A lysine on an exposed loop, the residue that carries the lipoyl cofactor in H proteins, marked this site on glycine cleavage system H protein 1 from Pseudomonas aeruginosa. The binder was a nanobody of 113 residues. All structures and binding effects described here were computed, and none was measured at the bench.

Target sequence: MSKLRFTTDHEWLRQDDDGLLTVGITAYAQDALGDVVFVQLPELGEHAAGSEVAVLESVKAASNILMPLDGEVVAINDALPDAPELVNQDPLGEAWFFRFRPADAGAWEKLLDQAAYDRLLNANADA

Starting nanobody sequence: QVQLVESGGGLVQPGRSLRLSCAASGYTISLRAMAWYRQAPGKQRELVASIASSGGTYYADSVKGRFTISRDNGKNTVYLQMNSLKPEDTAVYYCNVILSAYWGQGTQVTVSS

Predicted structure:
Amino acid sequence: MSKLRFTTDHEWLRQDDDGLLTVGITAYAQDALGDVVFVQLPELGEHAAGSEVAVLESVKAASNILMPLDGEVVAINDALPDAPELVNQDPLGEAWFFRFRPADAGAWEKLLDQAAYDRLLNANADA
Amino acid sequence: QVQLVESGGGLVQPGRSLRLSCAASGYTISLRAMAWYRQAPGKQRELVASIASSGGTYYADSVKGRFTISRDNGKNTVYLQMNSLKPEDTAVYYCNVILSAYWGQGTQVTVSS
Repeated sequence: MSKLRFTTDHEWLRQDDDGLLTVGITAYAQDALGDVVFVQLPELGEHAAGSEVAVLESVKAASNILMPLDGEVVAINDALPDAPELVNQDPLGEAWFFRFRPADAGAWEKLLDQAAYDRLLNANADA
Repeated sequence: QVQLVESGGGLVQPGRSLRLSCAASGYTISLRAMAWYRQAPGKQRELVASIASSGGTYYADSVKGRFTISRDNGKNTVYLQMNSLKPEDTAVYYCNVILSAYWGQGTQVTVSS
């Protein structure tokens, strides 16, 4: 299993076979949202980095998920709209959101590795 | 570079009002939920209010009816209007982009006679 990389928007990415990337949100992000009650997933096809690709709603907030890198969404997790609580229960596993083919294979190397993401979390939680 | 800058805090007497601002730069907030948190000394940081990208709002029970969150996407800014302030509202107030790692530095609100 490939290691995860991360964005500053609390997305995790996993590098899969065939150069595809699987995307979800981190355990930190689902905890910050609270109980998730609604998930809307992207349409298949091309999406620009920073564009709106998903909607998450919790009892405390509604926010967009932004496309992490330029690319083509090729698969979505159809289970999530029917069971949005999976986002809270298994954010790094069953609650993957979508899979996409990045336009630039080198963009993976610019994402945060686990150590960099952990430092980001520690800086935010600092008291 | 992304920055969130809180302002508007200060020392006020109970029953008075303050308006906090959180100006974002280097990041467009229109697609994201925004939140105000507060942290009193020795306490955990707690959610005070949030506003969805669509405009829906949420308030903690302790501030509901007294505080109002709003946003001005044209100014890339979120606000917290705090009315009828109480000593228990004393805290550092932080603004945050929900589902993002970006936090402000905080602004101190002290409510005391």

Numbering runs sequentially along each chain, with no antibody scheme. In the starting model, the nanobody's CDR2 lay beside that lysine, Lys60, while CDR1 met the target's Asp9, Ser63 and Asn64, and CDR3 reached its Thr8, Leu33, Leu120 and Asn124. Each trial was compared with the parent sequence, the best design up to that point.

## Trial 1: position 31

Predicted binding was reduced with arginine in place of Leu31. This CDR1 leucine had only grazed the target's Gly50, Glu52, Asn64 and Leu66. A positive charge near Glu52 might seem attractive, but the variant could not be placed confidently on the target, leaving the decline unexplained.

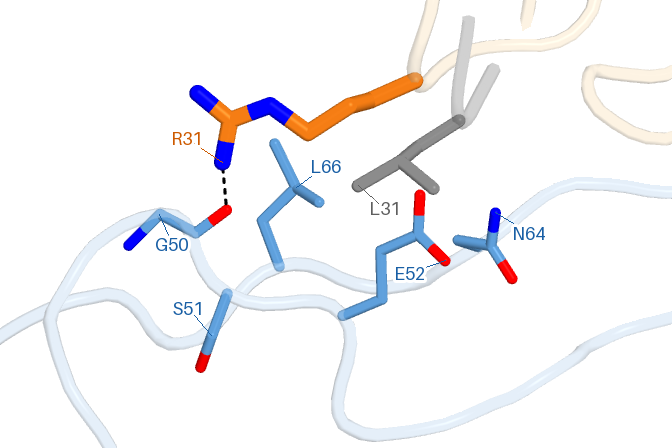
Arginine (orange) in place of the binder's Leu31 (gray), near the target's Gly50, Glu52, Asn64 and Leu66 (blue). The close-ups each come from a single predicted structure, whose polar contacts are dashed; the description keeps to bonds found in a majority of the models.

## Trial 2: position 53

With asparagine in place of Ser53, modelled binding was weaker than for the parent sequence. The CDR2 serine had hydrogen-bonded to the target's Asn64. No reliable pose emerged to show whether the longer amide could do the same.

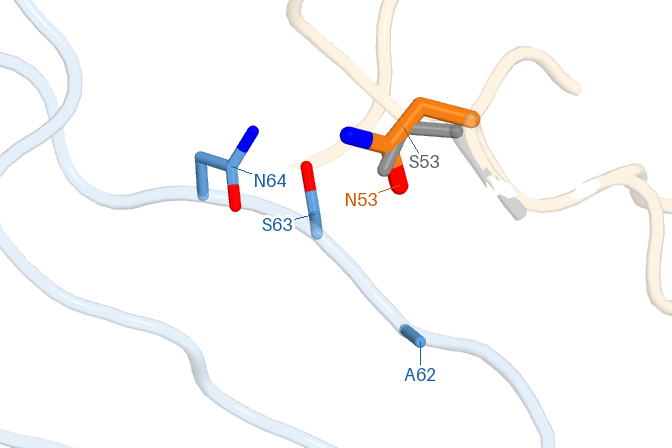
Asparagine in place of the binder's Ser53, beside the target's Ala62, Ser63 and Asn64.

## Trial 3: position 101

The complex bearing proline in place of Ala101 was predicted to be looser. This CDR3 alanine had packed against the target's Thr8 and Leu120, and its backbone had hydrogen-bonded to Asn124 and the Thr8 backbone. The variant's pose was uncertain, but proline lacks an amide hydrogen and restricts the chain, which could disturb such pairing.

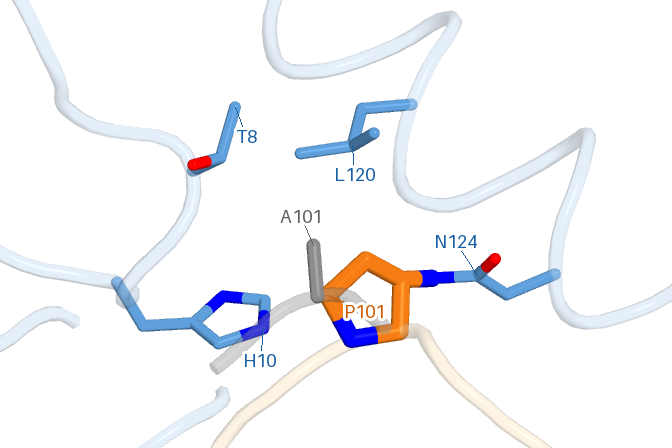
Proline in place of the binder's Ala101, among the target's Thr8, His10, Leu120 and Asn124.

## Trial 4: position 101

Putting serine in place of Ala101 was expected to give poorer binding. Serine keeps an ordinary backbone, so the likelier problem was its hydroxyl, which would gain little in exchange for shedding water beside the target's Leu120. There was no dependable model to check this against.

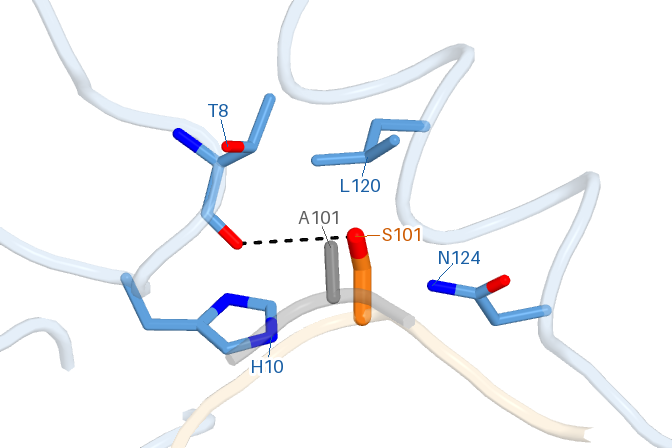
Serine in place of the binder's Ala101, with the target's Thr8, His10, Leu120 and Asn124.

## Trial 5: position 33

Glutamate in place of Ala33 was strongly unfavorable for predicted binding. The CDR1 alanine had rested against the target's Ser63 and hydrogen-bonded to it through the backbone. The variant found no convincing placement; a long, charged side chain probably could not fit so close an approach.

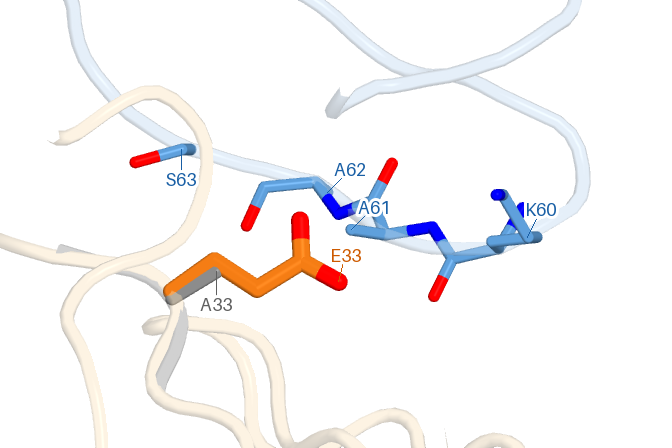
Glutamate in place of the binder's Ala33, laid onto the earlier design's pose beside the target's Lys60, Ala61, Ala62 and Ser63.

## Trial 6: position 53

Computed binding fell with threonine in place of Ser53. Threonine retains a hydroxyl that could bond to the target's Asn64, but adds a methyl branch. As with asparagine, the pose was unresolved, and the extra bulk was only a possible cause. The starting design remained the parent sequence.

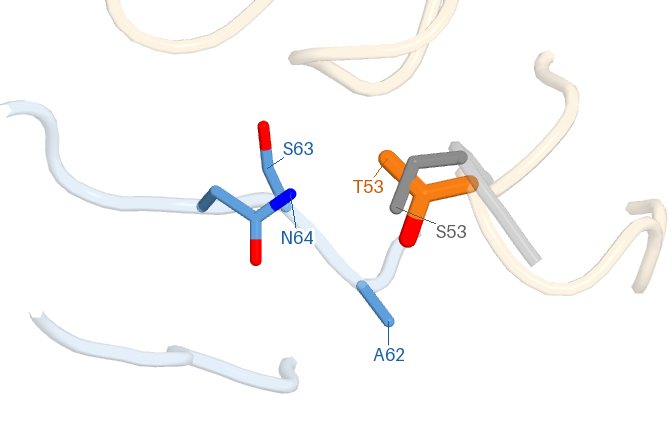
Threonine in place of the binder's Ser53, near the target's Ala62, Ser63 and Asn64.

## Trial 7: position 101

With valine in place of Ala101, predicted binding was stronger than for the parent sequence. Valine kept both backbone hydrogen bonds and still packed against the target's Thr8 and Leu120, presumably filling that space better. Elsewhere, the binder's Leu31 settled against the target's Glu52, while its Arg32 and Arg45 lost hydrogen bonds to the target's Ser63 and Asn124, respectively. Val101 was carried forward.

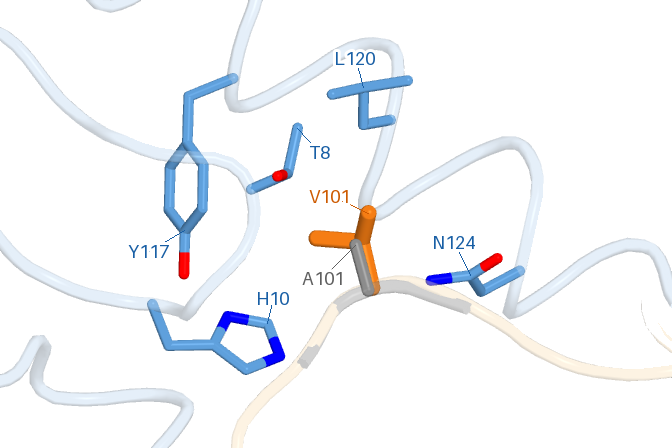
Valine in place of the binder's Ala101, amid the target's Thr8, His10, Tyr117, Leu120 and Asn124.

## Trial 8: position 101

The modelled complex was far looser with threonine in place of Val101. The two residues have nearly the same shape, but threonine trades a methyl for a hydroxyl. Although no trustworthy pose was obtained, this echoed the serine result and suggested that the patch by the target's Leu120 favored a nonpolar partner.

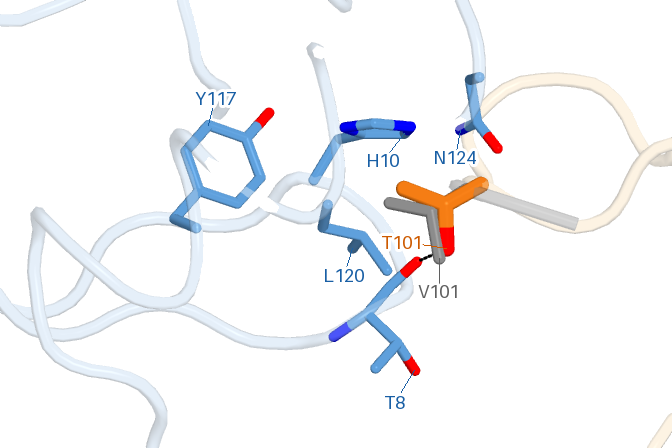
Threonine in place of the binder's Val101, facing the target's Thr8, His10, Tyr117, Leu120 and Asn124.

## Trial 9: positions 31 and 53

With arginine in place of Leu31 and asparagine in place of Ser53, binding was expected to be better. Arg31 kept leucine's packing on the target's Glu52 and its backbone bond to Asn64, gave up packing on Leu66, and added a hydrogen bond to the Gly50 backbone. Asn53 lost serine's bond to the target's Asn64, only brushing it and Glu52, but the binder's Arg32 gained a bond to Asn64.

Both swaps were carried forward. Each had fared worse alone, before Val101 was present, so the gain could reflect their pairing, the new background, or both; neither could be credited separately.

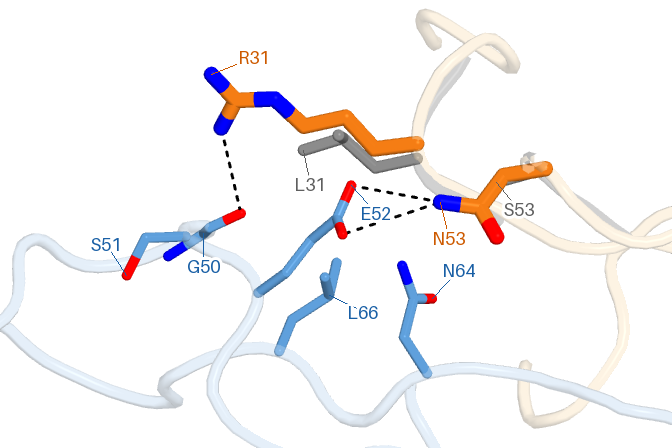
Arginine and asparagine in place of the binder's Leu31 and Ser53, near the target's Gly50, Glu52, Asn64 and Leu66.

## Trial 10: position 99

Valine in place of Leu99 was highly unfavorable for computed binding. This CDR3 leucine had packed against the target's Ser63 and the helical Leu33. The variant's placement was unclear, but valine is shorter and branches nearer the backbone, so it may have lacked the necessary reach.

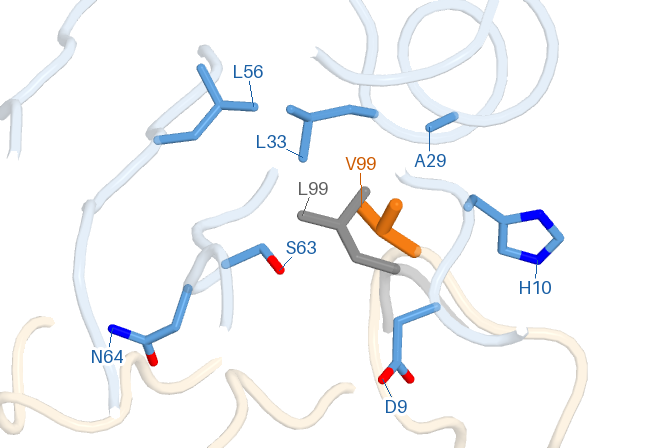
Valine in place of the binder's Leu99, with the target's His10, Ala29, Leu33 and Ser63.

## Trial 11: position 99

Predicted binding dropped sharply with serine in place of Leu99. Again no firm pose was found. Serine is small and polar, and would offer little to the target's Leu33. Together with the valine result, this suggested a need for both length and hydrophobicity.

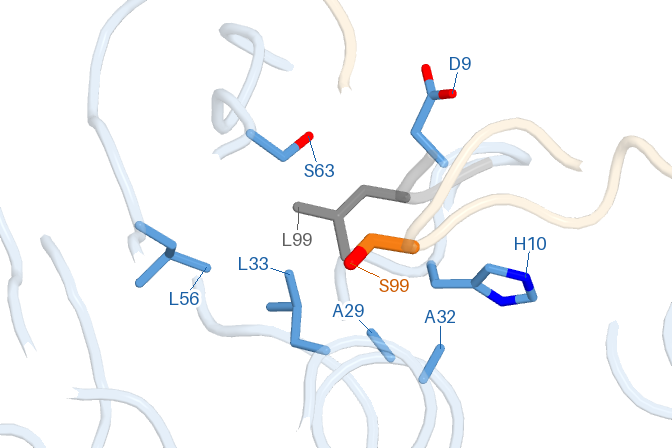
Serine in place of the binder's Leu99, near the target's Ala29, Ala32, Leu33 and Ser63.

## Trial 12: position 100

With threonine in place of Ser100, modelled binding was about the same as for the parent sequence. The backbone hydrogen bond to the target's His10 persisted, as it needs no particular side chain. Threonine added packing on the target's Asp9, while the binder's Arg31 stopped packing on the target's Glu52. Ser100 stayed.

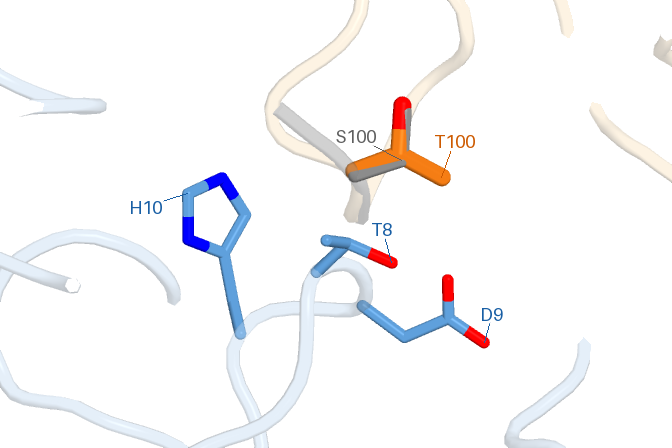
Threonine in place of the binder's Ser100, alongside the target's Thr8, Asp9 and His10.

## Trial 13: position 98

The complex bearing phenylalanine in place of Ile98 was predicted to be much tighter. The CDR3 isoleucine had scarcely reached the target's Leu33, Ala61 and Ser63, whereas the ring packed against all three, and the binder's Leu99 gained contact with the target's Ala29.

Covering this largely nonpolar surface apparently outweighed the losses: the binder's Arg31 no longer packed on the target's Glu52, and its Leu47 and Ser50 lost, respectively, packing and a hydrogen bond with the target's Lys60. Phe98 joined the parent sequence.

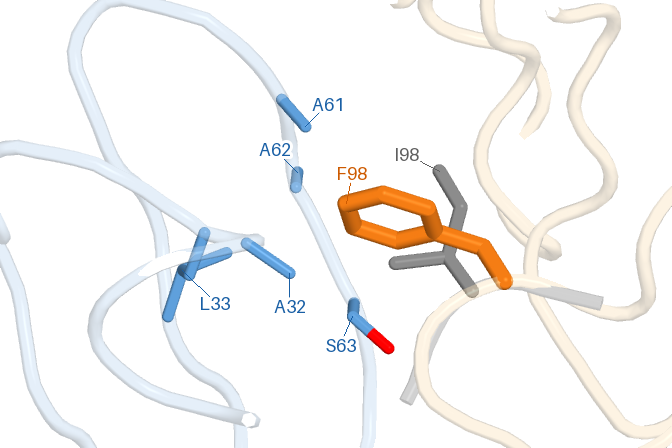
Phenylalanine in place of the binder's Ile98, by the target's Ala32, Leu33, Ala61 and Ser63.

## Trial 14: positions 99 and 101

With arginine in place of Leu99 and tryptophan in place of Val101, binding was expected to be far poorer. The variant had no credible pose. Arginine would bring charge to the target's Ala29 and Leu33, and tryptophan might crowd the backbone pairing with its Thr8. Either or both could have been responsible.

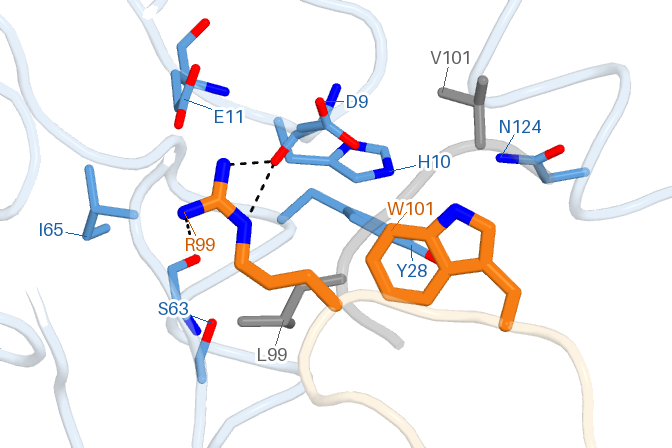
Arginine and tryptophan in place of the binder's Leu99 and Val101, with the target's Asp9, His10, Tyr28, Ser63 and Asn124.

## Trial 15: positions 98 and 99

Leucine in place of Phe98, together with aspartate in place of Leu99, was very unfavorable for predicted binding. Both original residues had packed on the target's Leu33 and Ser63. Removing the ring and introducing a carboxylate plausibly spoiled that cluster, though the pose was indeterminate and the two effects could not be separated.

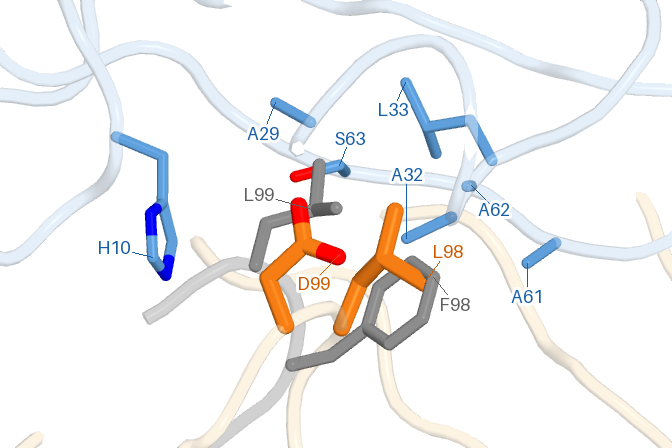
Leucine and aspartate in place of the binder's Phe98 and Leu99, near the target's Ala29, Leu33, Ala61 and Ser63.

## Trial 16: position 31

Computed binding declined with histidine in place of Arg31. Arginine's backbone had hydrogen-bonded to the target's Asn64, which histidine only skimmed. The binder's Arg32 also lost its bond to Asn64, although its Leu47 regained packing on the target's Lys60. The swap may have shifted CDR1 away from Asn64, and Arg31 was retained.

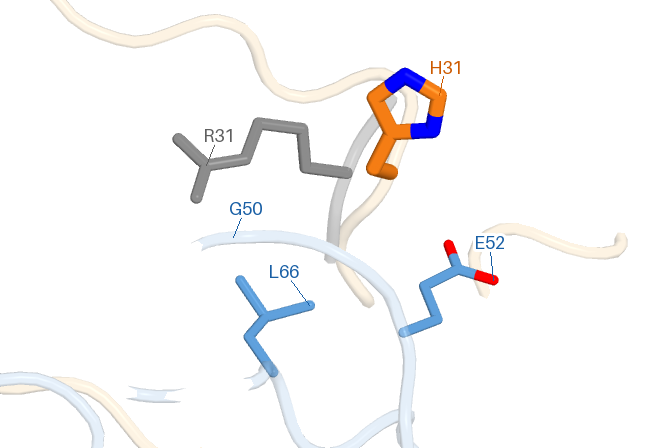
Histidine in place of the binder's Arg31, near the target's Gly50, Glu52 and Leu66.

## The resulting design

The best design overall came from trial 13 and carried Arg31, Asn53, Phe98 and Val101. Its predicted binding was far better than the starting nanobody's, and its interface was modelled with confidence.

Final nanobody sequence: QVQLVESGGGLVQPGRSLRLSCAASGYTISRRAMAWYRQAPGKQRELVASIANSGGTYYADSVKGRFTISRDNGKNTVYLQMNSLKPEDTAVYYCNVFLSVYWGQGTQVTVSS

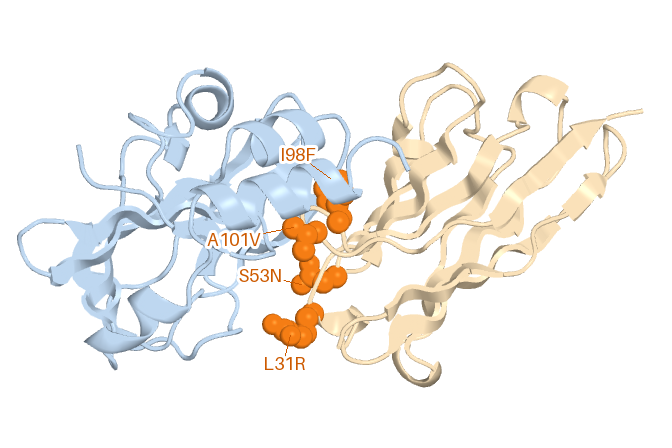
The whole final complex, with the target pale blue, the binder pale orange and the side chains that differ from the start as orange spheres.

## What the target wants

The predictions favored a nonpolar core supplied by CDR3: an aromatic ring at binder position 98 against the target's Leu33, Ala61 and Ser63, and leucine at 99 against its Ala29, Leu33 and Ser63. Position 101 did best with a compact hydrophobic residue, valine, by the target's Thr8 and Leu120, with its backbone available for hydrogen bonding. Position 100 accepted serine or threonine.

Polar contacts surrounded that core in the final model. The binder's Arg32 formed a salt bridge with the target's Asp9 and bonded to its Asn64. Binder residues Tyr58, Tyr102 and Arg45 hydrogen-bonded to the target's Glu57, Thr8 and Asn124, respectively; none of these binder positions was varied. The binder's Arg31 and Asn53, bonded to the target's Asn64 and Glu52, were favored as a pair alongside Val101.

The predictions argued against shorter or polar residues at binder position 99, hydroxyl groups or proline at 101, histidine at 31, and glutamate at 33, where a small alanine lay close against the target's Ser63.